Designing a minibinder for an LprI-like domain

A helical surface that mixes acidic and basic side chains with small nonpolar patches poses a chemical problem: a binder has to cover the patches while giving the nearby charges either a partner or access to water. The target here, a lysozyme inhibitor LprI-like N-terminal domain-containing protein from Pseudomonadota, offers such a surface.

Target sequence: MKSLPPALALLAIATLAQAQEPTYNPAYAACMDKAGGVTAGMIDCIGTELATQDRRLNAAYRTLGQNLTPERRQRLQRTQRLWLQYRDANCDFYADPDGGSLARVAANECVLRETTERAAELERLR

Starting minibinder, 66 residues: MKKLTKTQKKILRFFAEGLVENGYDEDFDEEGEIPSSSAWWYLKSNGIPKEQVIKEAKKIIKEMKK

Backbone model:
Amino acid sequence: MKSLPPALALLAIATLAQAQEPTYNPAYAACMDKAGGVTAGMIDCIGTELATQDRRLNAAYRTLGQNLTPERRQRLQRTQRLWLQYRDANCDFYADPDGGSLARVAANECVLRETTERAAELERLR
Amino acid sequence: MKKLTKTQKKILRFFAEGLVENGYDEDFDEEGEIPSSSAWWYLKSNGIPKEQVIKEAKKIIKEMKK
């Protein structure tokens, strides 16, 4: 008589935690549509939105720092410098010399995404 | 000097403005390295020479201080 332990089938309903897409200006999506997959146009769209998100990041950083003790502000500054170095190195990794124009677009999108997500993170920590 | 696109000119201005805002406008090129920033990354990744970024940023900073 063969007895097998009942396999408890835990149906883990993996709710696909969809990554929250970064919030960009509506003009970004329109710009990318107009670029029609042309690398130079897409990189121009990314650069325009990056200018906006970089200003947002800097404002969030400044506002957060205003509410900190001098010691905590210095720690924030060191953390931000490390984050910048990480972002640049990580996104430079996307710029595979053998990956052509798609790799260049991916690297630019990486910097935009990381900058936008960091701005949102600092805004939440205020 | 490489000709800059409209977007690259805007980003270079943001770079210079950021240097002034953060107090780096007088010594940002002293160590032979430009401090990390989104503006510098973008310009560099688009092949804008470091020397051109420095020269044009100094021009903008001088204009801002008039």
């Amino acid at each position: 008589m063969k007895s097998l332990p009942p396999a408890l089938a835990l149906l883990a309903i993996a709710t696909l935690a969809q990554a929250q897409e970064p919030t960009y200006n509506p003009a970004y999506a329109a710009c990318m549509d107009k670029a029609g997959g042309v690398t130079a146009g897409m990189i121009d769209c990314i650069g325009t939105e990056l200018a906006t998100q970089d200003r947002r990041l800097n404002a969030a950083y400044r506002t957060l720092g205003q509410n900190l003790t001098p010691e905590r502000r210095q720690r924030l500054q060191r953390t931000q410098r490390l984050w910048l170095q990480y972002r640049d190195a990580n996104c430079d990794f996307y710029a595979d010399p053998d990956g052509g124009s798609l790799a260049r677009v991916a690297a630019n999108e990486c910097v935009l995404r990381e900058t936008t997500e960091r701005a949102a993170e600092l805004e939440r920590l205020r | 000097m490489k000709k800059l696109t409209k977007t690259q000119k805007k980003i270079l201005r943001f770079f210079a403005e950021g240097l002034v805002e953060n107090g780096y406008d007088e010594d940002f090129d002293e160590e032979g390295e430009i401090p990390s920033s989104s503006a510098w990354w973008y310009l560099k990744s688009n092949g804008i020479p470091k020397e051109q970024v420095i020269k044009e940023a100094k021009k903008i900073i001088k204009e801002m201080k008039k």

Nothing here is measured in a lab: structures and outcomes alike come from computer prediction. Each candidate is made from the best design so far, called the baseline, and compared with it.

1. What does Y42→F do in the binder's second helix? Predicted binding is weaker. The tyrosine lies against target I43, G47 and L50 and hydrogen-bonds to the backbone of I43. Phenylalanine, which lacks the hydroxyl, still meets I43 and G47 but loses the bond and the L50 contact. The hydroxyl probably helps hold the ring in place.

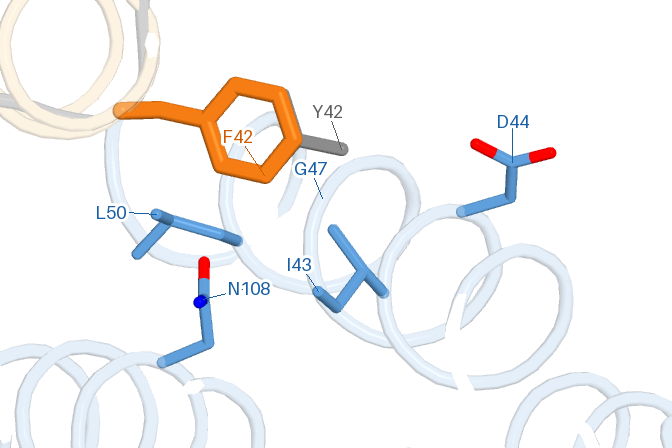
Y42→F is shown with the old side chain in gray, the new one in orange, and target residues including I43, G47 and L50 in blue. Each close-up shows one of several predicted models, with close polar atoms joined by dashes; the text goes by what most predictions agree on, which may be fewer bonds.

2. How does S38→G, a turn earlier in that helix, fare? It scores below the baseline. Serine rests against target L50 and D54 and hydrogen-bonds to D54 and R87, whereas glycine offers just a backbone bond to D54. The binder shifts, bringing its N22 against target N58 but breaking the hydrogen bonds of its W41 and Y42, so the cost may extend beyond the mutated position.

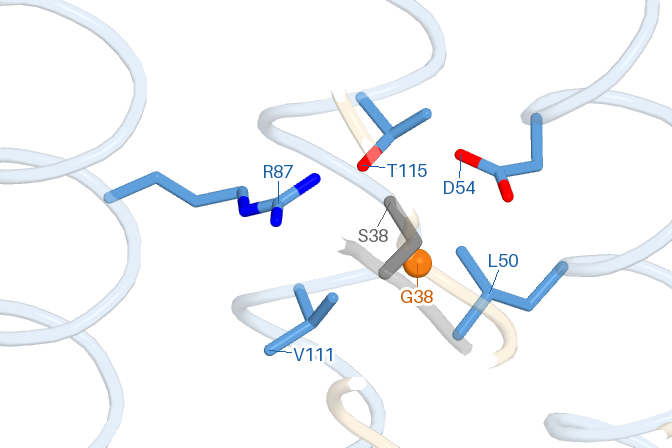
S38→G is shown beside target L50, D54 and R87.

3. And S38→R at the same position? Predicted binding is much weaker. Arginine forms a salt bridge with target D54 and a hydrogen bond to N58, but puts a positive charge near R87, a former partner of the serine. The binder moves, and its W41 loses hold of target D92 and A107. Repulsion and displacement plausibly outweigh the new bonds.

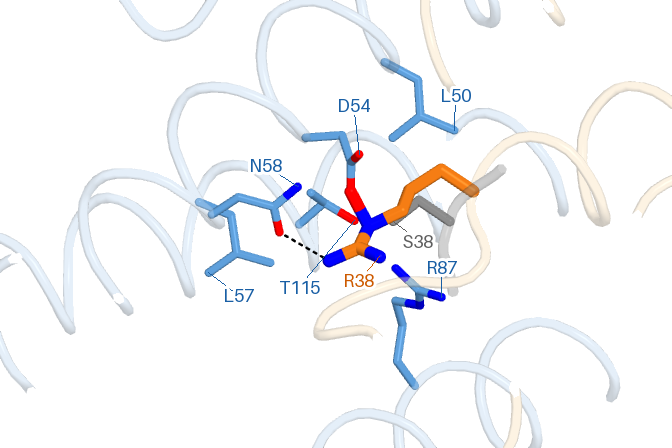
S38→R appears with target D54, N58 and R87.

4. What follows from W41→T, also in the second helix? The candidate underperforms badly in silico. Tryptophan spreads its rings across target D88, A107, N108 and V111 and donates a hydrogen bond to D92. With threonine, which is probably too small to span that patch, the binder cannot be placed reliably.

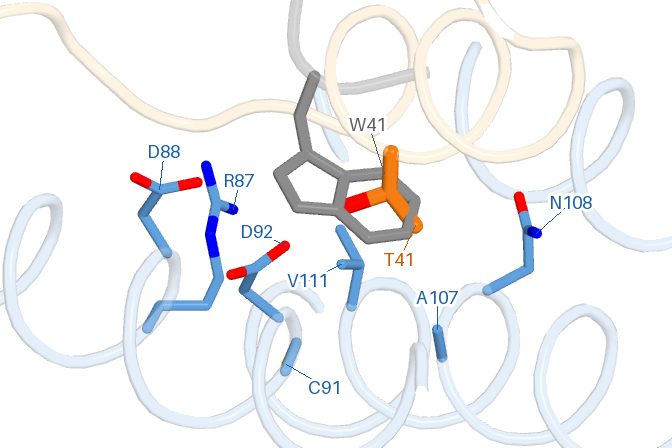
W41→T is drawn among target D88, D92, A107, N108 and V111.

5. How does Y42→E compare with the baseline? It scores far below it. No dependable arrangement of the complex emerges, so the new contacts are unknown. A likely difficulty is that glutamate brings a negative charge to the nonpolar surface of target I43, G47 and L50, and cannot donate the tyrosine's hydrogen bond.

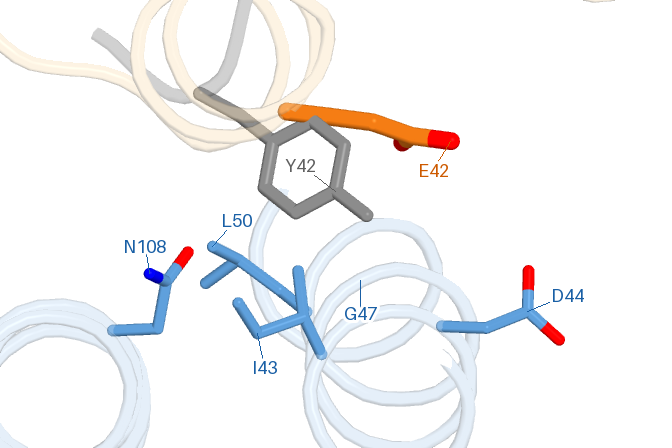
Y42→E is shown near target I43, D44, G47 and L50.

6. What is the effect of W41→V? Predicted binding is far weaker, and the binder's position becomes uncertain. Valine is nonpolar, but it is short and has no side-chain donor for target D92. Hydrophobic character alone seems insufficient to replace the tryptophan's broad contact.

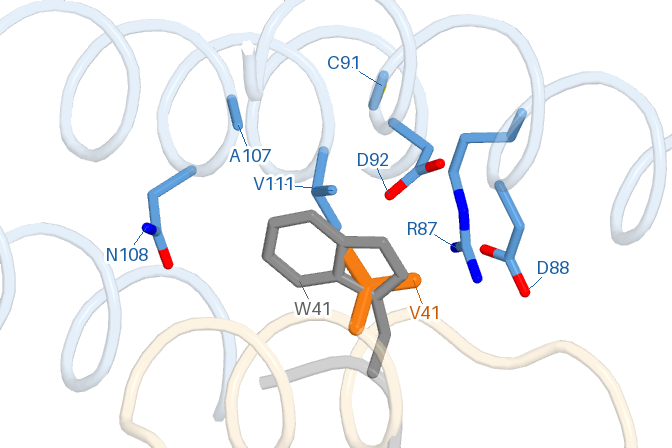
W41→V appears beside target D92, A107 and V111.

7. What about W41→H? This candidate falls far below the baseline, with no trustworthy placement on the target. Histidine is aromatic and can donate a hydrogen bond, but its ring is smaller and more polar. It may be unable to reach target D92 while also covering A107 and V111.

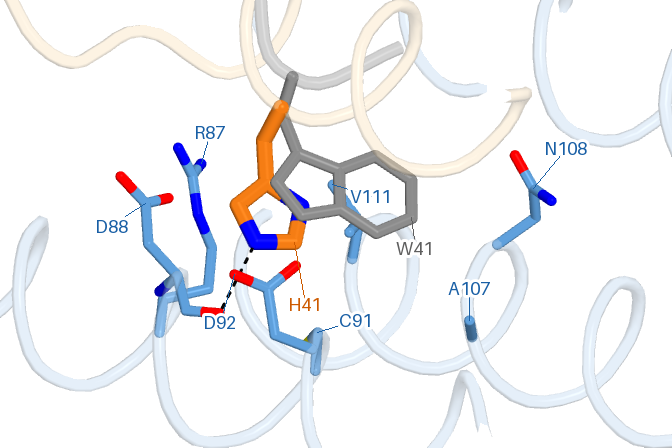
W41→H is shown with target D88, D92, A107 and V111.

8. In the binder's first helix, what does E21→Q change? The candidate underperforms in silico. Glutamate forms a salt bridge with target R62, while glutamine only grazes that residue. Since these side chains are similar in size, the missing negative charge is the likely cause.

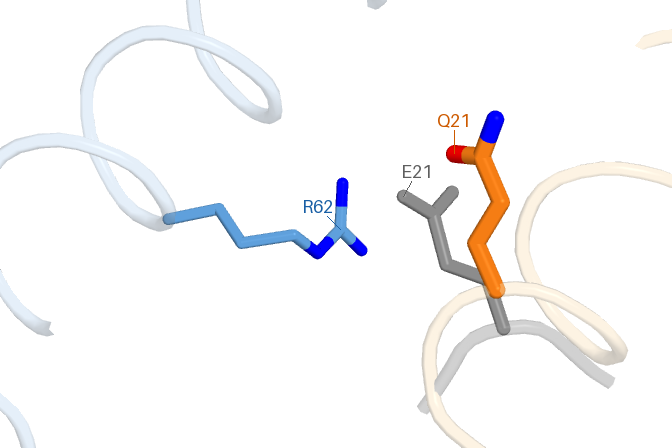
E21→Q is drawn with target R62.

9. Where does Y42→L land? It scores far below the baseline, and the prediction settles on no reliable complex. Leucine might seem suited to target I43 and L50, but it has neither the tyrosine's flat ring nor its hydroxyl. The milder loss with phenylalanine suggests that the ring itself matters.

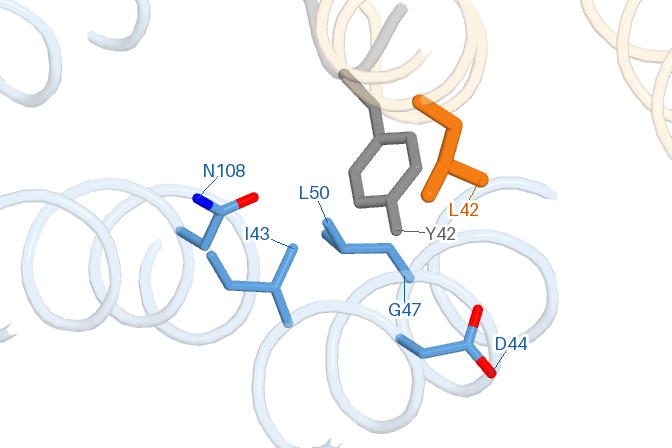
Y42→L appears near target I43, G47 and L50.

10. What happens with W41→R? Predicted binding drops sharply. Arginine could in principle pair with target D88 or D92, both of which the tryptophan contacts, but there is no credible bound structure to support this. A flexible, charged chain is probably a poor substitute for a rigid aromatic surface.

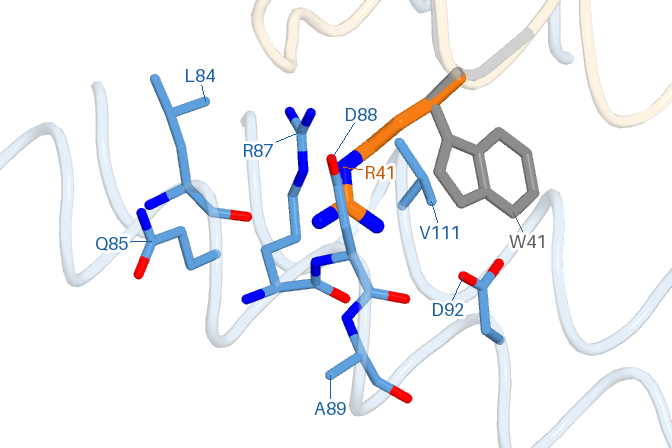
W41→R is laid onto the baseline's pose, near target R87, D88, D92 and V111.

11. How does S38→H turn out? It scores about level with the baseline and is not carried forward. Histidine only brushes target D54, giving up the serine's hydrogen bonds. As the binder shifts, its F14 moves from target A51 and R55 to T48, its I11 meets target D44, and its F15 meets target L50. This new packing may offset the losses.

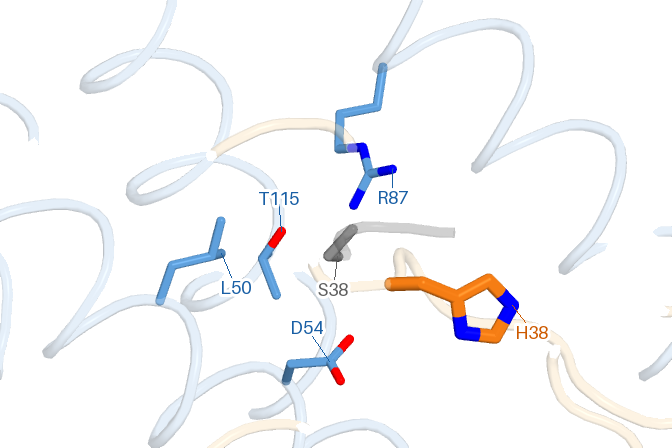
S38→H is shown beside target L50, D54 and R87.

12. What comes of E21→D? Predicted binding is weaker. Aspartate keeps the negative charge but is a carbon shorter, and the salt bridge with target R62 dwindles to a marginal contact. Reach appears to matter along with charge.

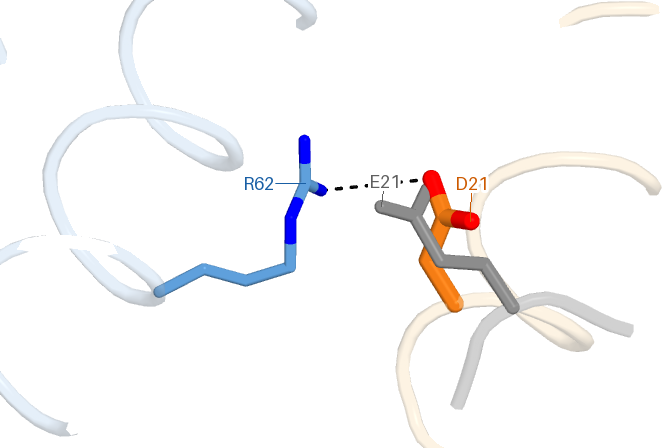
E21→D appears with target R62.

13. How does the binder respond to W41→F? It underperforms by a wide margin in silico. Phenylalanine sits against target D88, C91, D92 and V111, but loses the tryptophan's contacts with A107 and N108 and its hydrogen bond to D92. Binder Y42 and S45 pick up contacts with target N108, while binder F14 leaves target R55. The patch seems to need the larger ring system, its donor, or both.

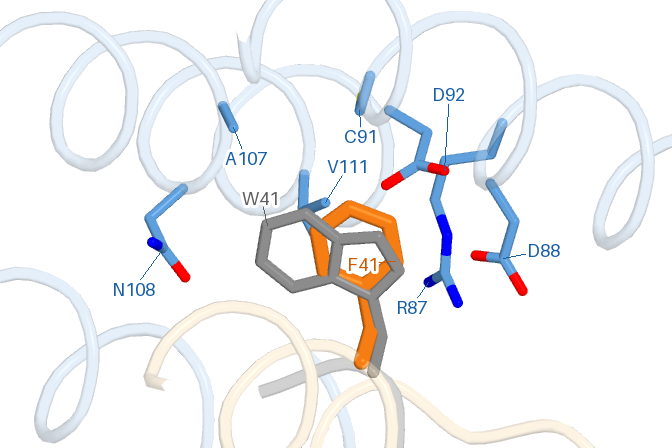
W41→F is drawn among target D88, C91, D92, A107, N108 and V111.

14. What does reversing a charge with E21→R do? The candidate scores far below the baseline. The salt bridge with target R62 disappears, and arginine makes only glancing contact with target N58. A positive charge near R62 is presumably unfavorable, which would explain a larger loss than with glutamine or aspartate.

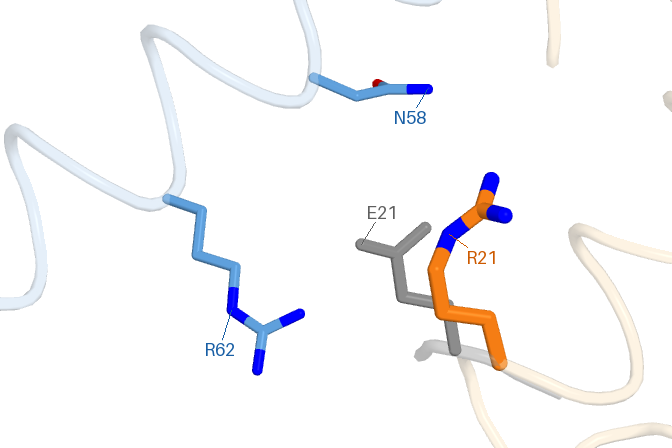
E21→R is shown with target N58 and R62.

15. What about P49→T, in a binder loop? Predicted binding is much weaker, and the starting design remains the baseline. The proline has no consistent contact with the target, yet the threonine variant cannot be positioned with confidence. Contacts do not explain this, though proline's rigidity may help maintain the binder's own shape.

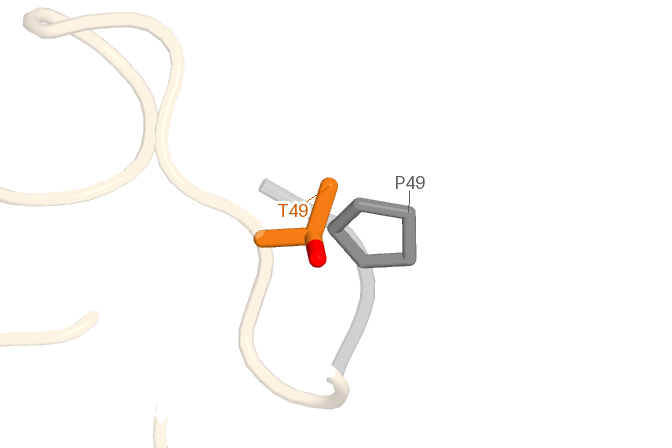
P49→T is laid onto the baseline's pose, with no target residue close enough to draw.

16. How does F14→L fare in the first helix? It outperforms the starting design in silico and becomes the baseline. Phenylalanine lies against target A51 and R55. Leucine keeps those contacts and adds D54, while binder K10 comes to rest on target A51. The smaller, branched side chain may let the helices fit together more closely.

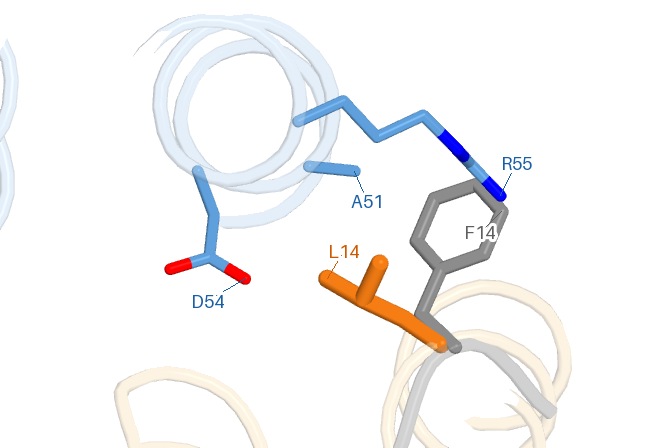
F14→L appears beside target A51, D54 and R55.

17. With F14→L in place, what does T7→Q do earlier in that helix? Predicted binding is essentially unchanged, so the baseline keeps threonine. That residue hydrogen-bonds to target D44 and T48 and sits against D44 and G47, whereas glutamine only skims D44. The binder shifts: its K10 and I11 leave target A51 and its L14 leaves target R55, but I11 gains target D44 and G47, and binder F15 gains target L50. The exchanges appear to cancel out.

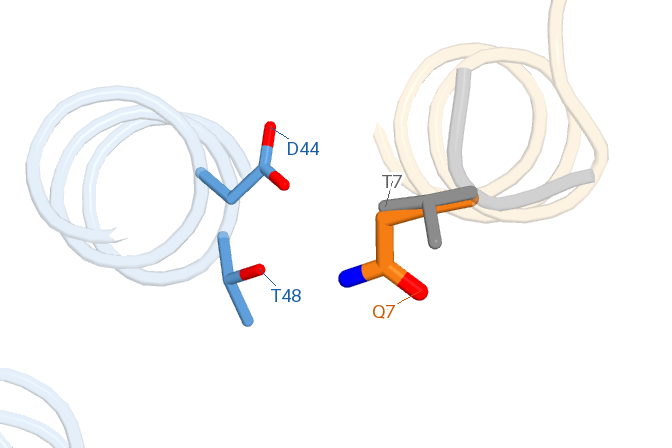
T7→Q is shown near target D44 and T48, with the old binder laid onto the new pose.

18. What results from P35→A in the second helix? Predicted binding is stronger, and the mutation is kept. Proline makes no lasting target contact, while alanine's backbone hydrogen-bonds to target N58. Binder E30 gains a salt bridge with target R81, and binder E31 packs against and hydrogen-bonds to target Y61. In exchange, binder E21 loses its bridge to target R62, and binder S38 its contact with target L50. Replacing proline restores a backbone NH and may let this helix settle along the target.

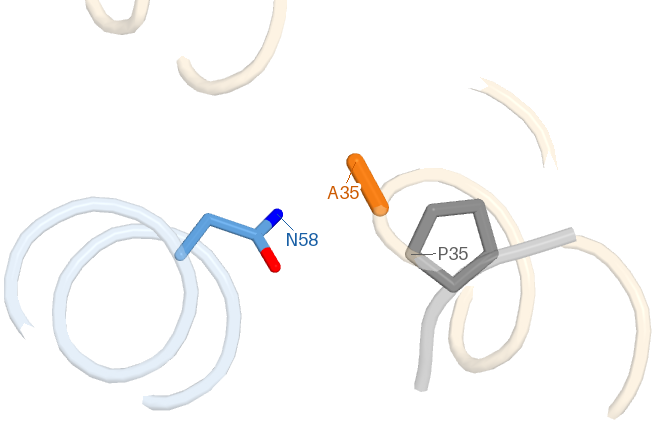
P35→A is shown near target N58, with the old binder laid onto the new pose.

The best design overall is F14→L + P35→A, which scores far above the start and has a confidently predicted interface.

Final sequence: MKKLTKTQKKILRLFAEGLVENGYDEDFDEEGEIASSSAWWYLKSNGIPKEQVIKEAKKIIKEMKK

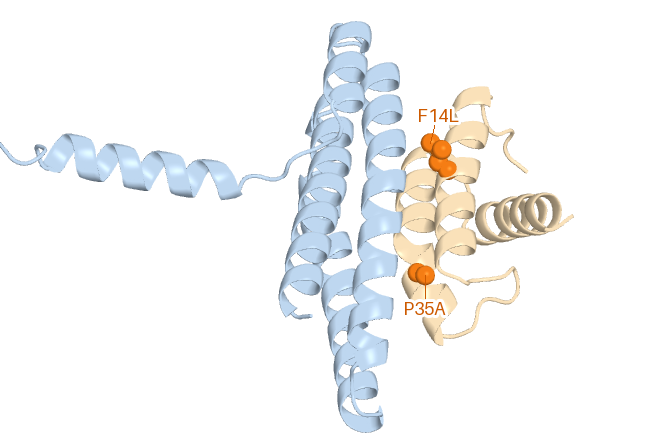
The whole final complex is shown with the target in pale blue, the binder in pale orange, and the side chains changed by F14→L + P35→A as orange spheres.

The predictions favor a binder anchored by aromatic residues on its second helix. Position 41 needs tryptophan, which covers target D88, A107, N108 and V111 and bonds to D92; every replacement tried is heavily penalized. Position 42 prefers tyrosine, with its ring on target I43, G47 and L50 and its hydroxyl at the I43 backbone. Serine at 38 suits the neighboring charges of target D54 and R87, although histidine is tolerated in a shifted pose. Alanine is favored over proline at 35, and with it binder E30 and E31 engage target R81 and Y61.

On the first helix, the predictions prefer leucine to phenylalanine at 14, where it ends up against target T48, while position 7 accepts threonine or glutamine. Glutamate is the best residue tried at 21, pairing with target R62 at the start and R55 in the final model. The changes to avoid, by these predictions, are shortening, neutralizing or reversing that acid, putting glycine or arginine at 38, giving up either aromatic anchor, and swapping the loop proline at 49 for threonine.